Editing a helical minibinder against an SCP2 domain-containing protein

The target was an SCP2 domain-containing protein from Chloroflexota, or possibly one domain of it: MSFFSSSQQFYATARALFDQVQAEYPQAAEDVRKAKLLIRFNCTDPDAIIMINGRKKPASVTYGENRIRPEVDVDLTTDTLHYILLGELRLAKALKTKELKVHGPMRKVLAVTELFHQCQAIYPRILREQGLIL

The starting design was a 72-residue minibinder: DHENERERERRERQKRELYELIAYLRRLLREMKKSKSKGKDKKENKRTRDRLEELIEFLEVKLKQNEKKLRQ

A model of the two together, with the target as the first chain:
């Protein structure tokens, strides 16, 4: 029932997305790096963990379990992330329905804003390139 | 109880942080609305304003949820 059929498919899509954003918009993660932000996305259905580490130069992304303790911790399903990235689900709506949970200092949460927007801009193309939408 | 006091203190700090961030973003939005722009810059300016409005909306939901917990 979920859009992503497996953790492997989701990770492949997320990796393609982040790599392309970094290639086309190398400044997108600059706020995350300047803030030295550690942010984790705990996804379910399927299960997946993505960590963005702004304490590396350049900022790094890891896929899968790791033991680094995040400053900002985000919980959502992969469907919720999918529709947020497509712009079909507003962040405020997702918070109200508890589809999206965000924990941590809000000033650090703001540091991901530019990266998030560039991900939204590129995401539909990544889906097409992966053969997941027409 | 000490646990309840620590939680209330955390929520009060978050409340203050949220008010400050929302106020900052609203001021930035007002400054962008006063800017005169044309063509490509007008479209880019509108996208930035829309993104700021979405961020403010997100923070306002977080604030409302925090205030609800403080009343309990």
């Amino acid at each position: 029932m979920s859009f992503f059929s497996s953790s492997q498919q989701f990770y492949a899509t997320a990796r393609a997305l982040f790599d392309q954003v970094q290639a086309e918009y190398p400044q997108a993660a600059e706020d995350v790096r300047k803030a030295k932000l550690l942010i984790r996305f705990n996804c379910t259905d399927p299960d997946a963990i993505i960590m963005i580490n702004g304490r590396k130069k350049p900022a790094s992304v890891t896929y899968g379990e790791n033991r680094i303790r995040p400053e900002v911790d985000v919980d959502l399903t992969t469907d919720t992330l999918h529709y947020i990235l497509l712009g079909e689900l507003r962040l405020a709506k997702a918070l109200k329905t508890k589809e999206l949970k965000v924990h941590g200092p809000m000033r650090k949460v703001l540091a991901v804003t530019e990266l998030f927007h560039q991900c939204q801009a590129i995401y539909p193309r990544i889906l097409r390139e992966q053969g997941l939408i027409l | 109880d000490h646990e309840n006091e620590r939680e209330r203190e955390r929520r009060e700090r978050q409340k203050r942080e949220l008010y400050e961030l929302i106020a900052y973003l609203r001021r930035l939005l007002r400054e962008m609305k006063k800017s005169k722009s044309k063509g490509k810059d007008k479209k880019e300016n509108k996208r930035t304003r829309d993104r700021l409005e979405e961020l403010i909306e997100f923070l306002e939901v977080k604030l409302k949820q925090n205030e609800k917990k403080l009343r309990q």

The site was mostly helical. Target residues L91, A92, L95, V102, M106, V109 and L110 offered a nonpolar surface, accompanied by the basic R90, K96 and R107 and the polar T113 and H117. The binder's first helix met the region around M106, while its second reached from H117 to L95. Throughout, residues numbered 89 or higher belong to the target, and lower numbers to the binder.

All structures and binding effects described here were predicted by computer, and none was measured. Each mutant was compared with the parent sequence, meaning the best design up to that point.

The first mutant combined Q to K at position 14 with F to N at position 58, and was expected to reduce affinity greatly. F58 had rested against target L91, L95, V102 and V109, whereas Q14 only grazed G104 and M106. The mutant could not be placed reliably on the target. A small polar amide is probably a poor substitute for a ring on that hydrophobic patch, though the lysine may share the blame. Neither edit was kept.

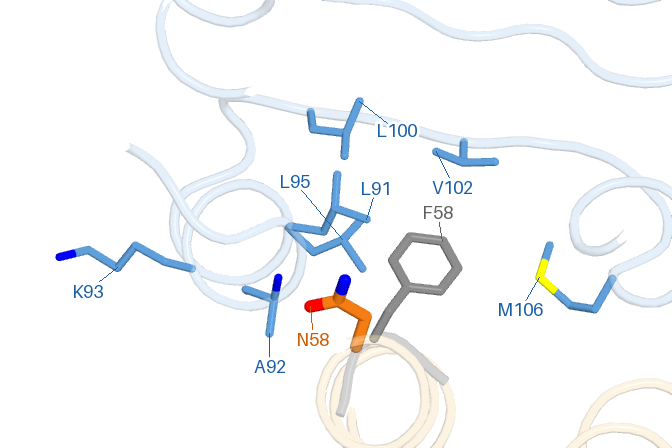
F to N at position 58, overlaid on the parent's pose, with the old side chain gray, the new one orange and target residues, including L91, L95 and V102, blue. Only one of the repeated predictions is pictured each time, with dashes for its possible hydrogen bonds; a bond that most other predictions lack is treated as absent in the text.

Y to W at position 24 was also expected to reduce affinity sharply, and was dropped. Y24, on the first helix, had no consistent contact with the target, yet the larger ring left no dependable binding geometry. The contacts did not explain this result.

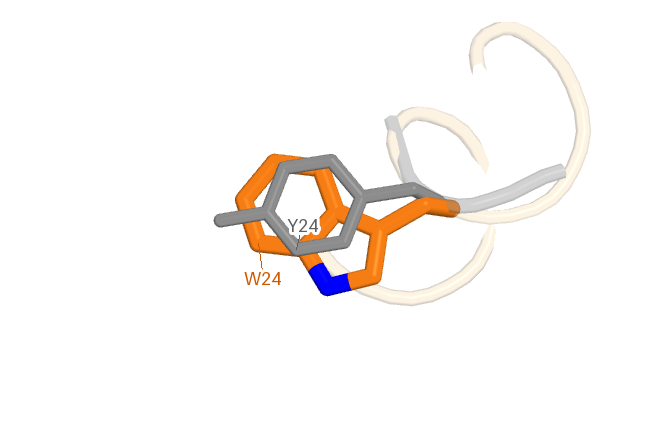
Y to W at position 24, overlaid on the parent's pose, with no target residue near enough to draw.

With E to D at position 17, a large reduction in affinity was expected. E17 had lain against target M106 and hydrogen bonded to the backbone of M106 and R107. Aspartate keeps the charge but is one methylene shorter, so the lack of a credible complex suggested that reach mattered here. Glutamate stayed.

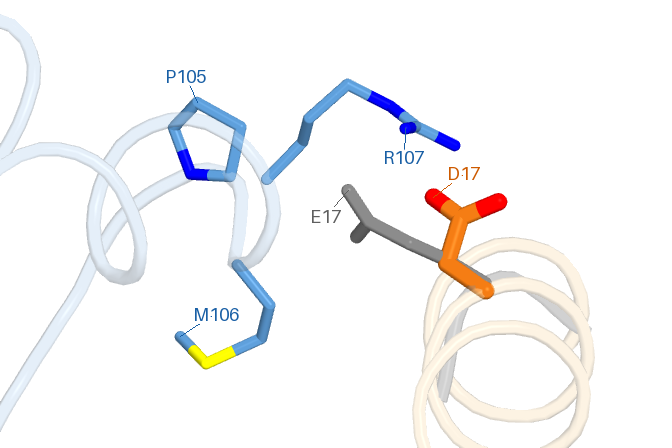
E to D at position 17, overlaid on the parent's pose beside target P105, M106 and R107.

Pairing E to V at position 17 with R to L at position 51 was expected to reduce affinity severely. Valine's side chain cannot make the hydrogen bonds of E17, and the second edit replaced an arginine that had leaned on target H117. No reliable complex emerged, and both edits were discarded without their effects being separated.

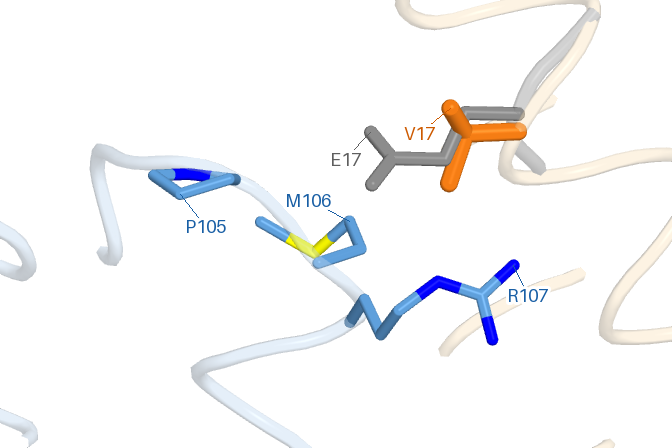
E to V at position 17, overlaid on the parent's pose near target P105, M106 and R107.

Q to E at position 14 was expected to enhance affinity. The glutamine had brushed target G104 and M106, and the glutamate held no steady contact, so its own contacts did not account for the gain. One possibility is that negative charge on the first helix suited the neighbourhood of target R107. This mutant became the parent sequence.

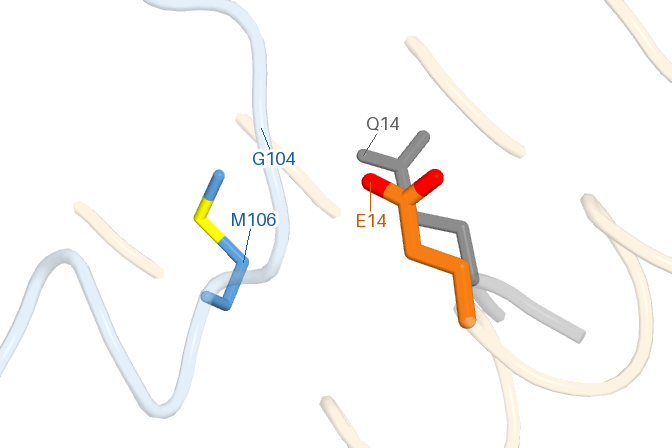
Q to E at position 14, with target G104 and M106.

The next mutant carried L to P at position 18 and E to K at position 54, and its expected affinity fell steeply. L18 had touched target M106, and E54 had just reached R90. Proline tends to break helices, and lysine would bring like charge near that arginine. Either could explain why the binder found no convincing placement, and the parent sequence stood.

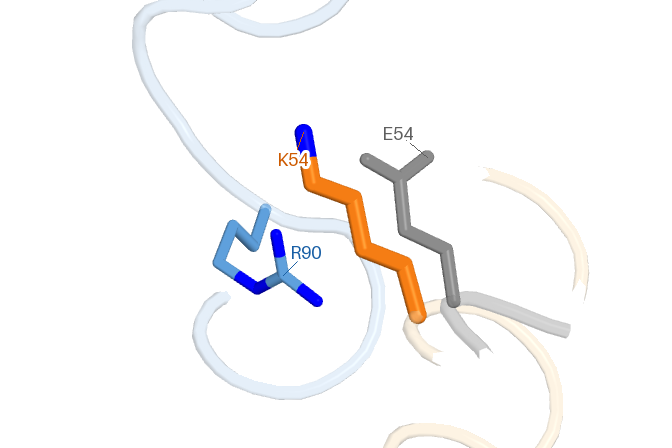
E to K at position 54, overlaid on the parent's pose next to target R90.

V to L at position 61 was expected to reduce affinity greatly. On the second helix, V61 had nestled against target A92, L95 and K96, but with leucine the binding geometry became uncertain. Both side chains are hydrophobic, which suggested that leucine's extra length or different branching fitted badly. Valine was retained.

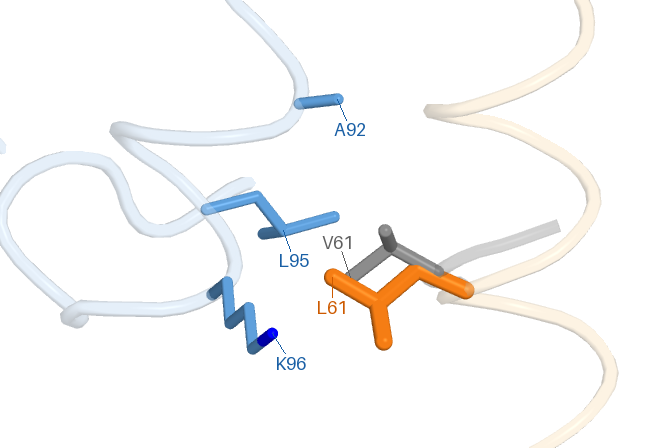
V to L at position 61, with target A92, L95 and K96.

For E to S at position 54 together with F to L at position 58, the expectation was again much lower affinity. Serine removed an acid near target R90, while leucine offered less surface than the ring that had covered L91, L95, V102 and V109. No trustworthy complex was predicted, hinting that hydrophobicity alone was insufficient at position 58, although the serine may have contributed. Both edits were left behind.

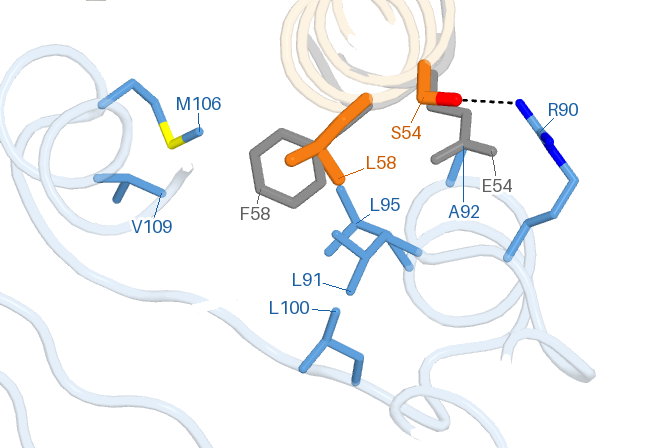
F to L at position 58 and E to S at position 54, with target residues including R90, L91, L95 and V109.

E to Y at position 17 with L to F at position 59 was expected to reduce affinity markedly. In the parent sequence, E17 now formed a salt bridge with target R107, and L59 lay against M106 and L110. Tyrosine cannot supply that charge pairing, but with two edits and no reliable structure, the phenylalanine could not be judged separately. The pair was rejected.

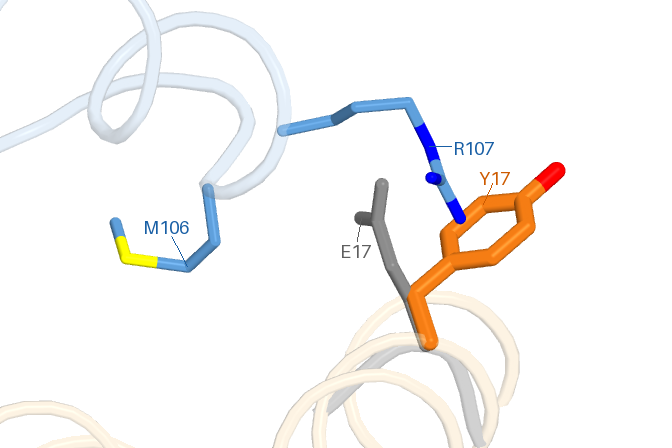
E to Y at position 17, overlaid on the parent's pose with target M106 and R107.

L to G at position 18, combined with S to V at position 37, was expected to reduce affinity. Glycine scarcely reached target M106, where leucine had packed, and loop position 37 had no stable contact before or after. E17 also lost its salt bridge to R107, and L21 came away from M106 and R107. Losing a side chain and adding flexibility may have loosened the first helix. The parent sequence was unchanged.

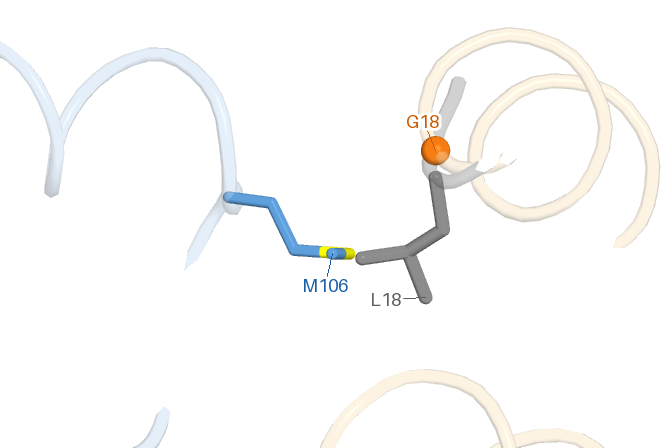
L to G at position 18, with target M106.

Another mutant joined L to G at position 18 to K to P at position 38, and it too was expected to reduce affinity. Neither residue at loop position 38 engaged the target steadily. G18 again only skimmed target M106, the E17 salt bridge disappeared, and L21 left R107. K62 lost L95, although L63 gained M106. Similar losses with different loop edits pointed to the glycine as the likely cause, and neither edit was kept.

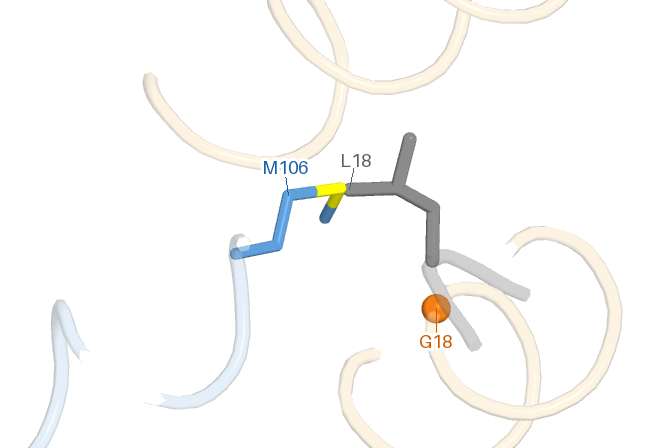
L to G at position 18 in this mutant, beside target M106.

A large drop in affinity was expected from R to E at position 51 plus E to L at position 54. These second-helix residues had respectively contacted target H117 and grazed R90. One edit reversed a charge and the other put a nonpolar group near an arginine, but no dependable complex remained to show which mattered. Both were set aside.

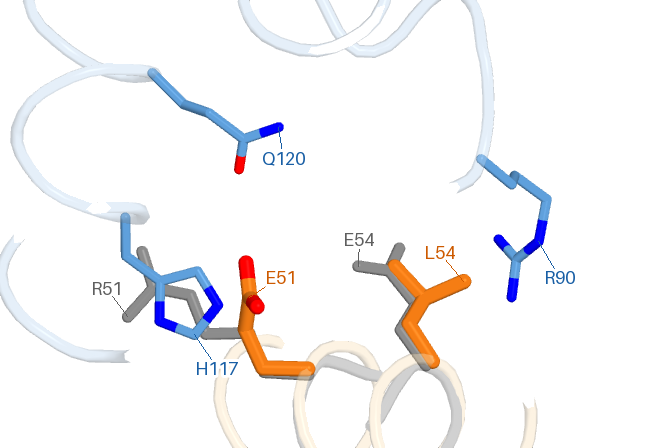
R to E at position 51 and E to L at position 54, overlaid on the parent's pose with target R90, H117 and Q120.

E to H at position 17 and L to Y at position 18 were together expected to reduce affinity strongly. Histidine removed the acid paired with target R107, and tyrosine put a bulkier group where leucine had met M106. Either could have upset the first helix's fit. The binder had no clear placement, and the edits went no further.

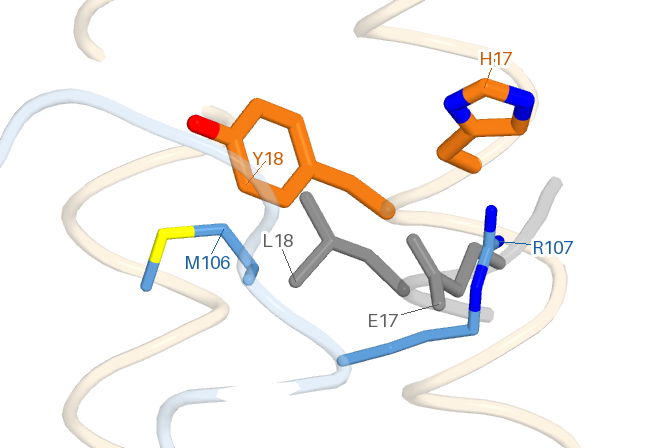
E to H at position 17 and L to Y at position 18, with target M106 and R107.

R to I at position 51 with L to F at position 59 was expected to enhance affinity. I51 kept the contact with target H117 and added F116, while F59 kept M106 and L110 and added V109. Elsewhere, Y24 and L25 settled onto L110 and E17 packed against R107, though Q65 lost its hydrogen bond to the L95 backbone. Fuller coverage of nonpolar surface plausibly explained the gain, and both edits entered the parent sequence. The result also suggested that tyrosine at position 17 had been the main problem in the earlier mutant containing F59.

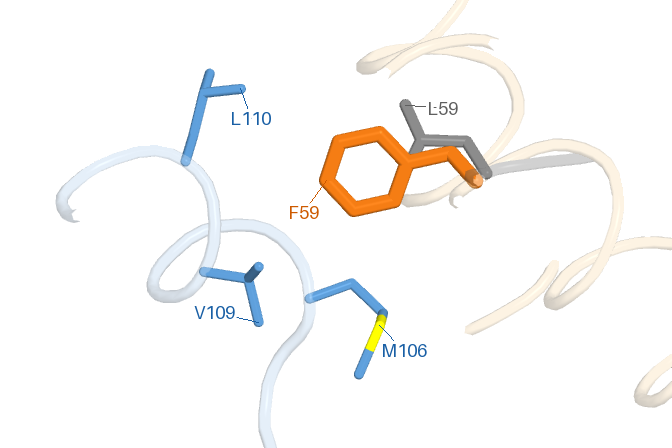
L to F at position 59, with target M106, V109 and L110.

Lower affinity was expected for L to N at position 25 combined with K to Y at position 62. N25 retained only a marginal contact with target L110. Y62 preserved the lysine's packing against L95 and M106 and its hydrogen bond to the V102 backbone. F58 gained M106 and Q65 recovered its bond to L95, but F59 lost V109. Weaker packing around V109 and L110 may have outweighed the gains, and the mutant was not adopted.

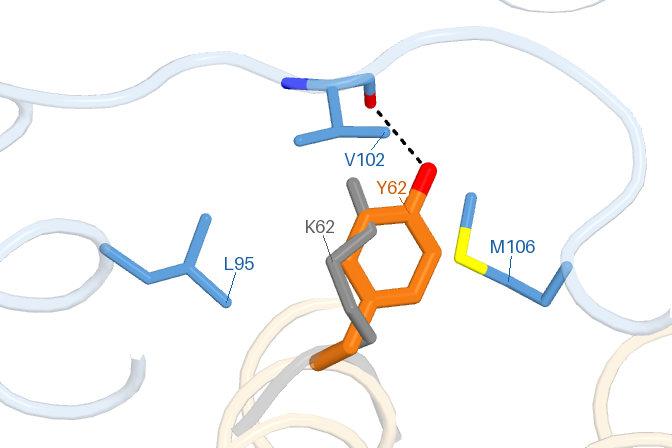
K to Y at position 62, with target L95, V102 and M106.

L to N at position 55 alongside F to V at position 59 was expected to reduce affinity greatly. Residue 55 shifted from target T113 to L110, and V59 hardly reached L110, where the ring had covered M106, V109 and L110. E17 lost its packing and backbone hydrogen bond with R107, and Y24 left L110. New contacts, including a salt bridge from R47 to E114 and a hydrogen bond from E54 to H117, apparently could not compensate. L55 and F59 stayed.

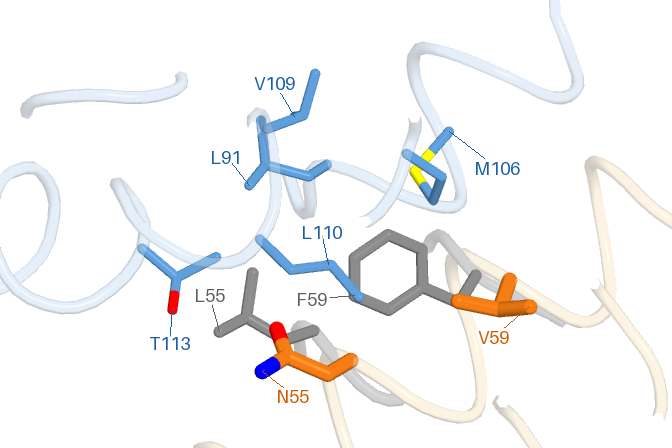
F to V at position 59 and L to N at position 55, with target L91, M106, V109, L110 and T113.

I to H at position 51 with E to Q at position 54 was expected to enhance affinity. H51 gave up target F116 but kept H117, packed against T113 and hydrogen bonded to its backbone. In the parent sequence, E54 had come to lie against R90, L91 and F116, with a hydrogen bond to the L91 backbone, and Q54 kept all of this except F116. Y24 and L25 lost L110. The new hydrogen bond may have helped, as may the lower cost of burying a neutral amide, but neither edit was tested alone. Both were carried forward.

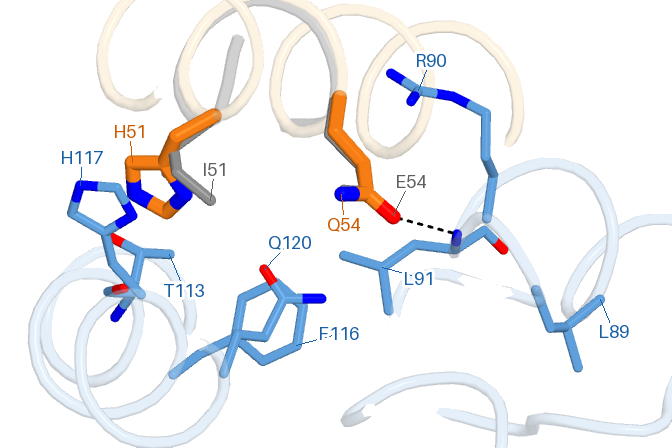
E to Q at position 54 and I to H at position 51, with target residues including R90, L91, T113, F116 and H117.

That mutant was the best design overall: DHENERERERREREKRELYELIAYLRRLLREMKKSKSKGKDKKENKRTRDHLEQLIEFFEVKLKQNEKKLRQ

It differed from the start by Q to E at position 14, R to H at position 51, E to Q at position 54 and L to F at position 59. Its interface was predicted with confidence, and its expected affinity was far higher than that of the starting design.

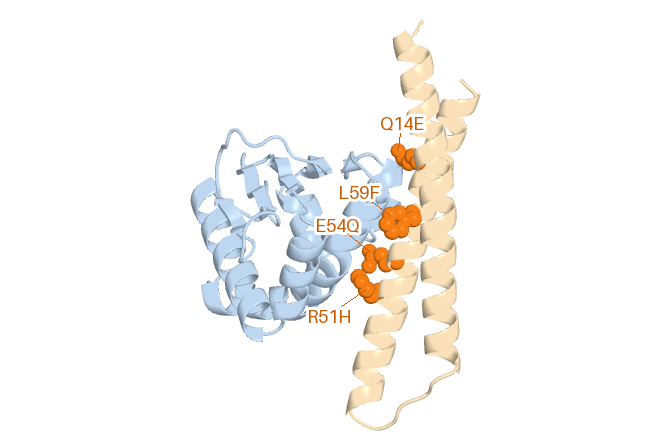
The whole final complex, with the target pale blue, the binder pale orange and the side chains that differ from the start as orange spheres.

Taken together, the predictions favored a binder that covered the target's hydrophobic patch with aromatic rings, F58 against L91, L95, V102 and V109, and F59 against M106, V109 and L110. Around these they favored a compact valine at position 61 and retained leucines at 18 and 21 on M106 and at 55 on T113. Acids suited the basic residues at the site, with E17 and E20 pairing with R107, and D50 and E57 with R90, and glutamate was also preferred at position 14. Hydrogen bonds to the target's backbone came from E17, H51, Q54 and K62.

The predictions disfavored shortening E17, lengthening V61 to leucine and enlarging Y24 to tryptophan. On the less direct evidence of paired edits, they also argued against removing the acid at position 17, putting glycine or proline at 18, shrinking either phenylalanine, and replacing the leucines at 25 or 55 with a small polar side chain.